User: The target is a DUF2283 domain-containing protein from a Planctomycetota bacterium.

Target sequence: MRILYDRQTDTAYLLLSDDAEKSRTHACDPIDVNGEINLDFGPDGELIGLEVQQARRMLPADLLATAEKKRISSRIAPPSVPPPMT

Starting nanobody binder, numbered sequentially: QVQLQESGGGLVQAGGSLRLSCAASGNTSNISDVGWYRQAPGKERELVAGIILYSIKEYADSVKGRFTISRDNAKNTVYLQMNSLKPEDTAVYYCAVVVFPDDDDDPPKYYWGQGTQVTVSS

Advisor: All structures and outcomes here are model predictions, not experimental results.

User: What happens with p.Ile51Leu, p.Phe100Gly, p.Asp104Asn and p.Tyr110His in the binder?

Advisor: The variant scores below the start, which remains the parent sequence. Glycine removes the CDR3 ring lying against target Arg71, Ile72 and Ser73, and the pose shifts. That lost packing is a plausible cause, though no mutation is isolated.

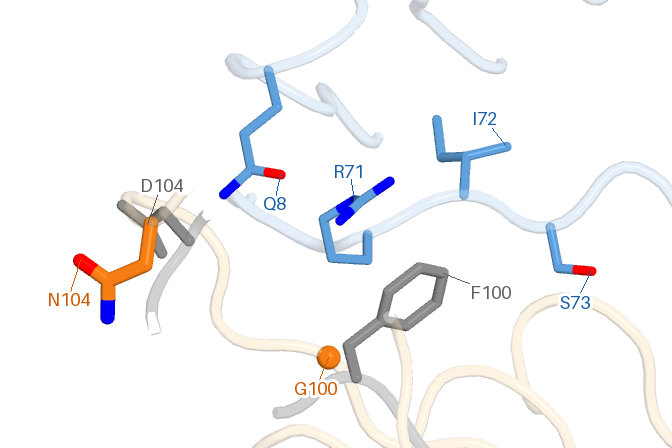
Binder p.Asp104Asn and p.Phe100Gly (old gray, new orange) with target Gln8 and Arg71 to Ser73 (blue). Only one of the repeated predictions is pictured each time, with dashes for its possible hydrogen bonds; the discussion ignores those that don't recur across predictions.

User: And p.Ser32Arg, p.Ile52Leu, p.Tyr59Arg and p.Asp104Glu?

Advisor: These are predicted to diminish binding. Binder Arg59 and Glu104 form salt bridges with target Glu21 and Arg7, but the binder moves and position 52 leaves target Ile76. The new charge pairs apparently cannot compensate.

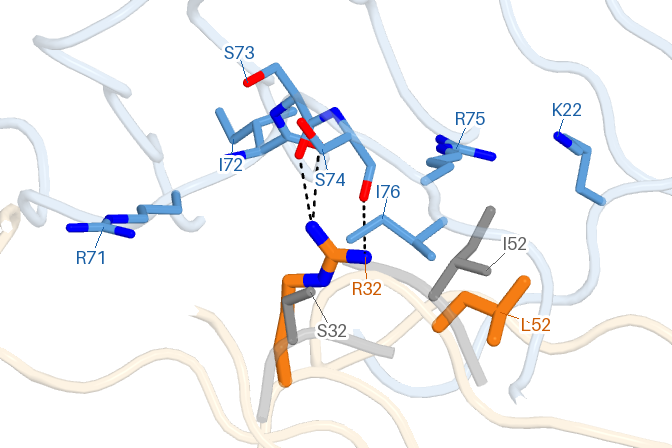
Binder p.Ser32Arg and p.Ile52Leu with target Ile72, Ser74 and Ile76.

User: What about p.Glu58Ile and p.Tyr110Asp?

Advisor: This pair comes out ahead in the prediction and becomes the parent sequence. Binder position 58 trades a salt bridge to target Lys22 for packing against Lys22 and Ile76, while position 110 leaves target Pro83. Nonpolar contact may suit position 58, but either mutation could be responsible.

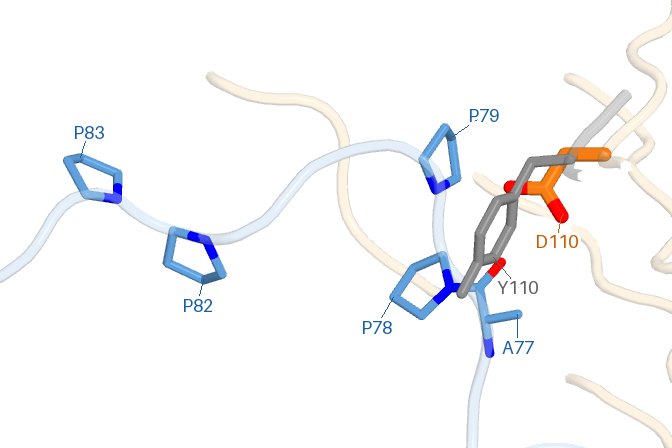
Binder p.Tyr110Asp with target Pro78, Pro79 and Pro83.

User: How do p.Ile52Glu, p.Tyr54Val, p.Ser55Ile and p.Lys57Thr fare?

Advisor: They score far below the parent sequence. In CDR2, Val54 lacks tyrosine's reach, losing target Leu4 and a hydrogen bond to the target's Arg71 backbone. Binder Thr57 keeps its backbone bonds but cannot form the salt bridge to target Asp19.

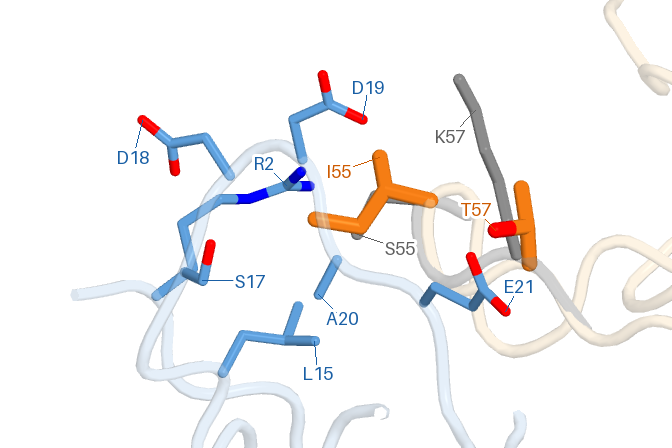
Binder p.Lys57Thr and p.Ser55Ile with target Leu15, Asp18 and Asp19.

User: And p.Ile56Tyr with p.Lys57Gln?

Advisor: The variant comes out behind in the prediction. Binder Tyr56 retains isoleucine's partners, target Tyr13, Leu15, Lys22 and Ile48, while Gln57 swaps the salt bridge to target Asp19 for a hydrogen bond. Lost charge or added bulk could explain it.

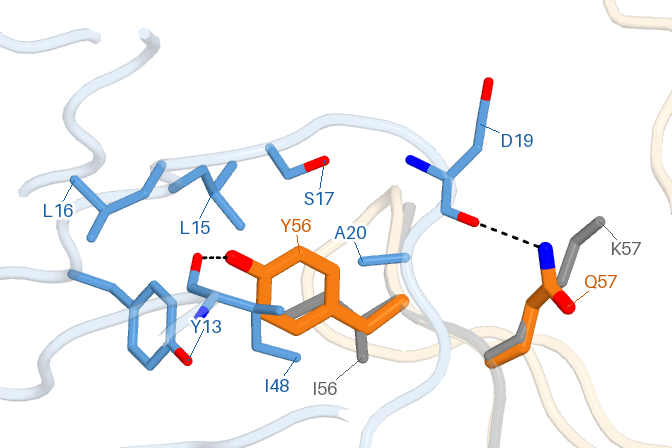
Binder p.Ile56Tyr and p.Lys57Gln with target Tyr13, Leu15, Asp19 and Ile48.

User: What do p.Ile52Gln and p.Tyr59Asn do?

Advisor: Predicted binding diminishes. The amides hydrogen-bond to target Lys22 and Glu21, but the ring resting on Glu21 is gone, and binder Tyr54 and Ile56 lose target Leu4 and Ile48 respectively. Packing seems worth more here than the added polar bonds.

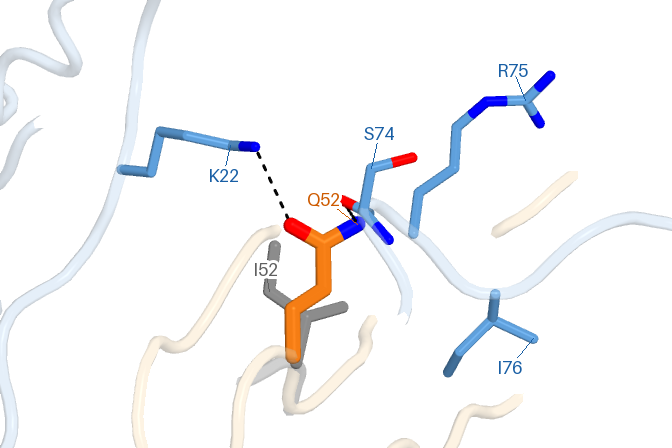
Binder p.Ile52Gln with target Lys22, Arg75 and Ile76.

User: What about p.Ile52Asn, p.Tyr54Leu, p.Lys57Phe and p.Phe100Arg?

Advisor: Together they score far below the parent sequence. They replace two contacting rings and a salt-bridging lysine, but the binder cannot be placed reliably, so its new contacts are unknown.

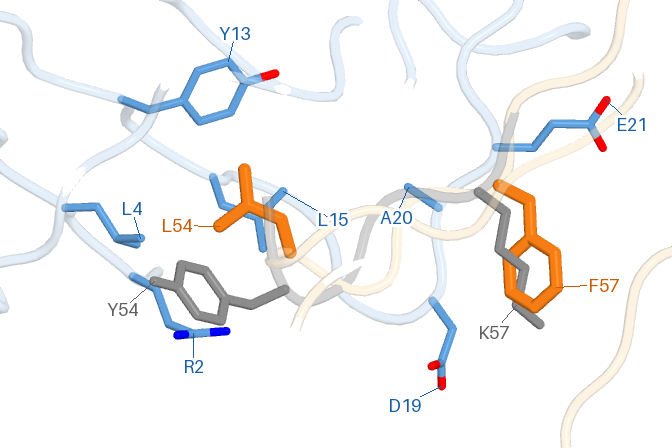
Binder p.Tyr54Leu and p.Lys57Phe with target Leu4, Asp19 and Glu21.

User: And p.Tyr54Gln, p.Ile56Gln, p.Val98Phe and p.Phe100Tyr?

Advisor: This set is predicted to diminish binding sharply. The pose changes, with binder Gln54 holding only target Lys70, and binder Gln56 losing target Lys22 and Ile48. Polar amides probably cover this largely hydrophobic patch poorly.

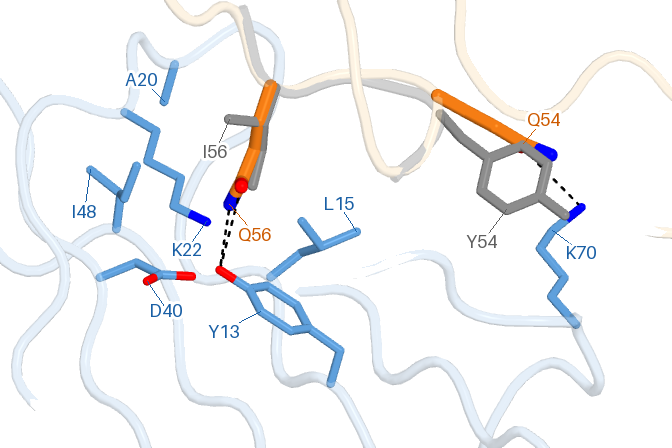
Binder p.Ile56Gln and p.Tyr54Gln with target Tyr13, Leu15, Ile48 and Lys70.

User: How about p.Leu53Val and p.Ser55Thr?

Advisor: The pair scores above the parent sequence and is carried forward. Binder position 53 still meets target Tyr13, and 55 still grazes target Leu15, Asp18 and Ala20, so the contacts do not explain the gain.

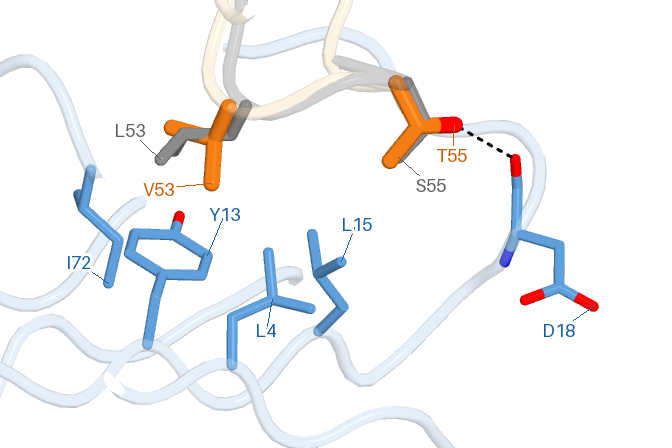
Binder p.Leu53Val and p.Ser55Thr with target Tyr13, Leu15 and Asp18.

User: What follows from p.Asp104Tyr and p.Pro108Gln?

Advisor: The prediction is about level, so the parent sequence stays. Binder Tyr104 keeps target Gln8 and adds packing against Arg7 and Arg71, while binder position 108 remains peripheral. Extra contact need not bring a net benefit.

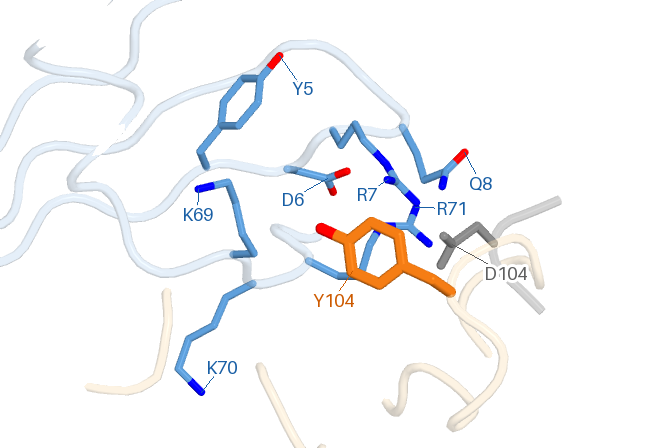
Binder p.Asp104Tyr with target Arg7, Gln8 and Arg71.

User: And p.Ser32Gly, p.Val53Phe, p.Val99Asp and p.Pro101Gly?

Advisor: This variant is predicted to boost binding and becomes the parent sequence. Binder Phe53 extends from target Tyr13 to Ile72 and Ser73, and the binder's framework Tyr37 engages target Ile76. A ring bridging two target segments may help, though the other mutations, which make no lasting contact, could reshape the loops.

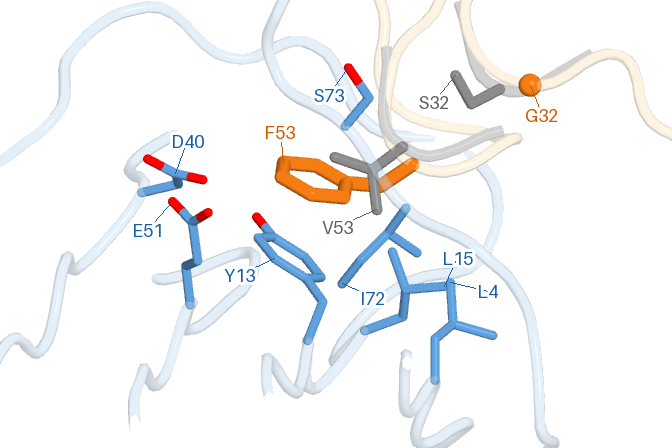
Binder p.Val53Phe and p.Ser32Gly with target Tyr13, Ile72 and Ser73.

User: What about p.Thr55Val and p.Ile58Leu?

Advisor: They score about even with the parent sequence and are not kept. Binder Val55 settles against target Leu15 and Asp18, and Leu58 exchanges target Lys22 for Ala77. Binder Tyr37 and Ile52 lose packing with target Ile76, so gains and losses may cancel.

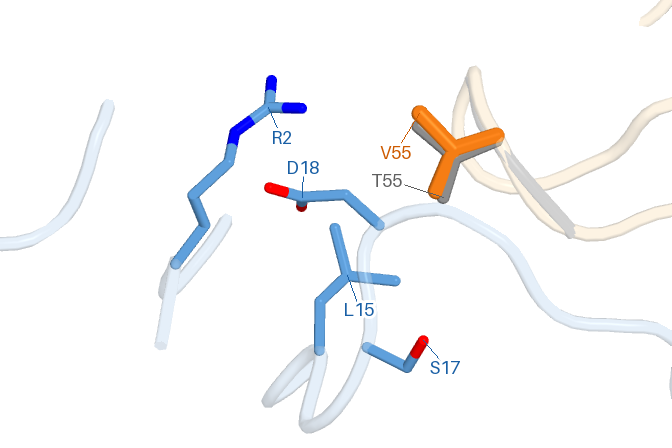
Binder p.Thr55Val with target Leu15 and Asp18.

User: How do p.Tyr54His and p.Phe100Asp fare?

Advisor: They come out far behind in the prediction. Binder His54, although aromatic, loses target Leu4 and the bond to Arg71. Binder Asp100 holds target Arg71 but gives up Ile72 and Ser73, suggesting that charge is a poor substitute for the ring.

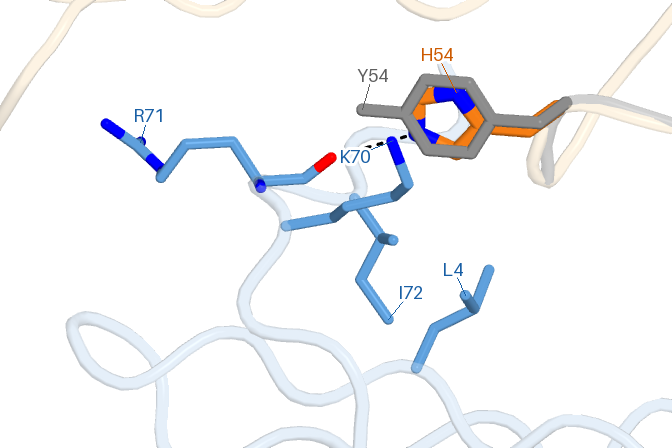
Binder p.Tyr54His with target Leu4, Lys70 and Arg71.

User: And p.Phe53Leu, p.Thr55Ser, p.Ile58Met and p.Val98Thr?

Advisor: The variant scores below the parent sequence. Binder Leu53 no longer reaches target Ser73, Thr98 leaves target Arg75, and Tyr37 releases target Ile76. A looser hold along this target loop is a likely cause.

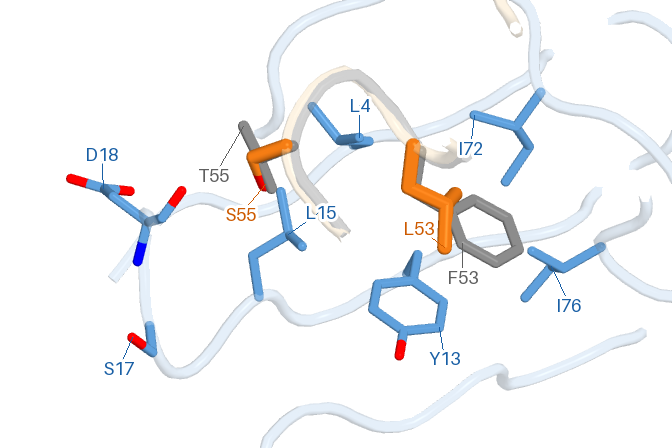
Binder p.Phe53Leu and p.Thr55Ser with target Tyr13, Leu15 and Ile72.

User: What do p.Tyr54Leu, p.Tyr59Leu, p.Phe100Ser and p.Asp105Gln do?

Advisor: Predicted binding diminishes greatly. Binder Leu54 preserves packing with target Leu4 and Lys70 but loses the hydrogen bond to Arg71, while binder Ser100 retains only target Arg71. Hydrophobicity alone may be insufficient at 54, though the other mutations confound this.

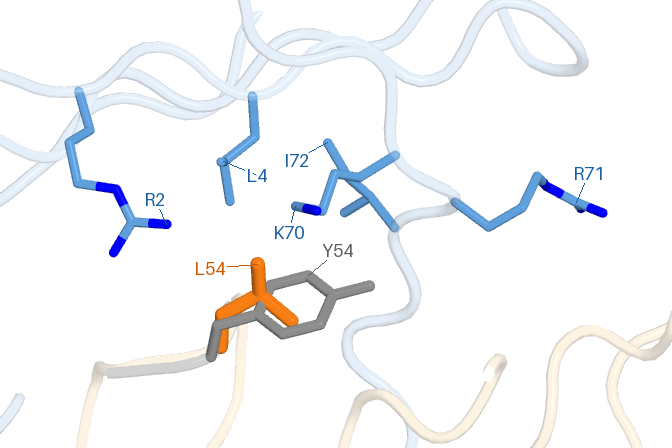
Binder p.Tyr54Leu with target Leu4, Lys70 and Arg71.

User: How about p.Gly35Asp, p.Tyr54Ser, p.Thr55Val and p.Lys57Arg?

Advisor: These score far below the parent sequence. Binder Ser54 only skims the surface tyrosine covers. Binder Asp35 pairs with target Arg75, but framework Tyr37 and Leu47 lose target Ile76. Both losses may contribute.

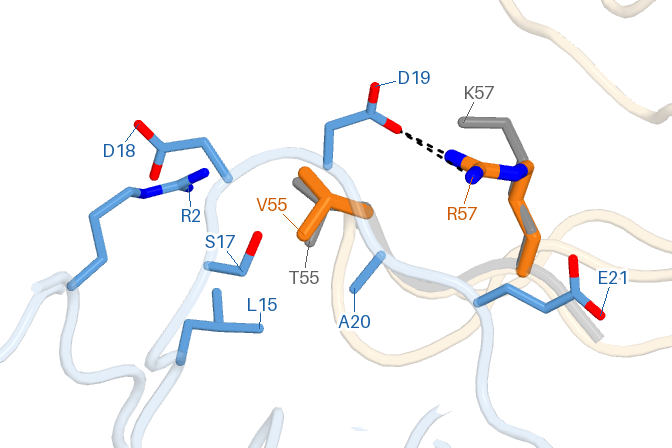
Binder p.Lys57Arg and p.Thr55Val with target Leu15, Asp18 and Asp19.

User: And p.Lys57Arg with p.Phe100Gly?

Advisor: That combination comes out behind in the prediction. Binder Arg57 preserves the salt bridge to target Asp19 and the backbone bonds, so suspicion falls on Gly100, which has no side chain to cover target Arg71 to Ser73.

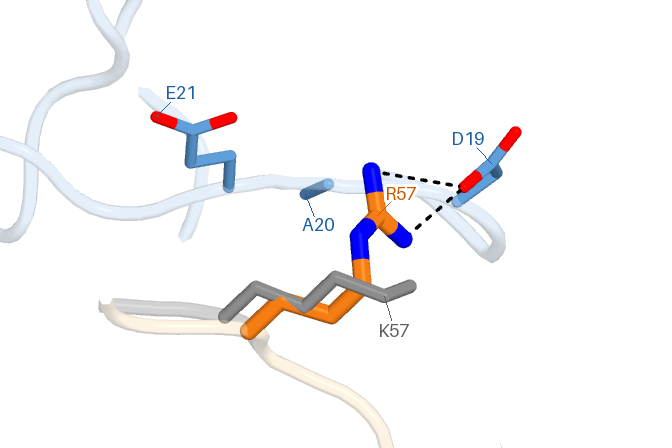
Binder p.Lys57Arg with target Asp19, Ala20 and Glu21.

User: What about p.Gly35Leu and p.Ile52Leu?

Advisor: They are predicted to diminish binding. Binder Leu52 still meets target Ile76, but binder Tyr37 and Leu47 lose their packing there, and Val98 loses target Arg75. Bulk at position 35 in CDR1 may displace the target loop.

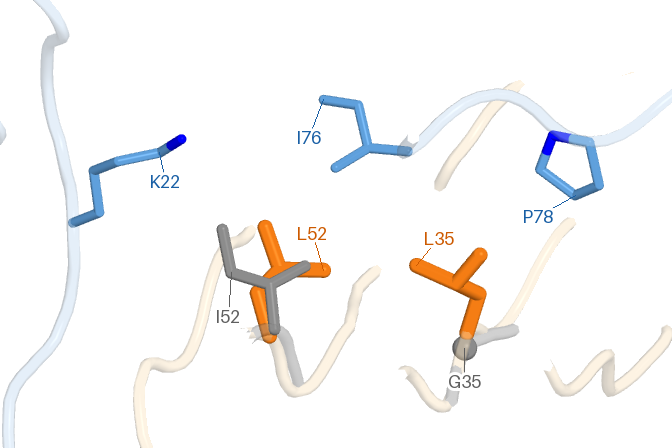
Binder p.Ile52Leu and p.Gly35Leu with target Lys22, Ile76 and Pro78.

User: Which design is best overall, and what does this target want?

Advisor: The current parent sequence scores far above the start, with a confidently predicted interface. It carries p.Ser32Gly, p.Leu53Phe, p.Ser55Thr, p.Glu58Ile, p.Val99Asp, p.Pro101Gly and p.Tyr110Asp.

Final sequence: QVQLQESGGGLVQAGGSLRLSCAASGNTSNIGDVGWYRQAPGKERELVAGIIFYTIKIYADSVKGRFTISRDNAKNTVYLQMNSLKPEDTAVYYCAVVDFGDDDDDPPKDYWGQGTQVTVSS

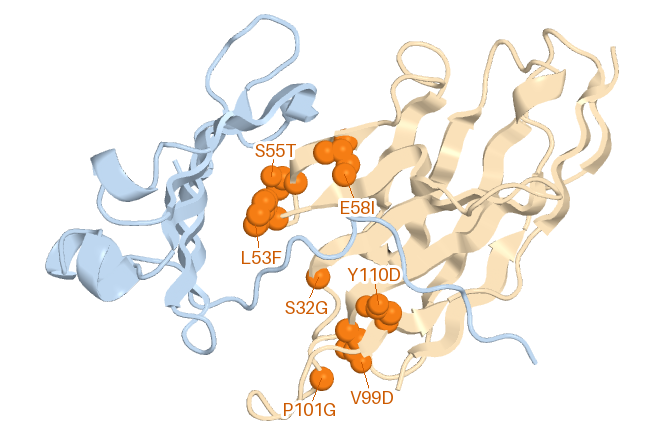
The final complex, with the target pale blue, the binder pale orange and side chains differing from the start as orange spheres.

The predictions favor an aromatic and hydrophobic CDR2. Binder Tyr54 stands out, combining packing against target Leu4 and Lys70 with a hydrogen bond to the Arg71 backbone. Every variant replacing it falls far behind, although none changes it alone. Binder Phe53 bridges target Tyr13 and Ile72, and binder Ile56 covers target Tyr13, Leu15 and Ile48. Binder position 57 pairs its backbone with target Ala20 and Lys22 and appears to prefer a positive charge facing Asp19, while a nonpolar side chain suits binder position 58.

They also favor holding the target's Arg71 to Ile76 loop. Binder Phe100 lays a ring across its start, binder Asp110 forms a salt bridge with target Arg75, and binder Tyr37, Leu47 and Ile52 gather around target Ile76.

With the caveat that mutations always come in groups, the predictions argue against removing the binder's rings at 54 and 100, neutralizing 57, enlarging Gly35, or trading established packing for extra polar bonds.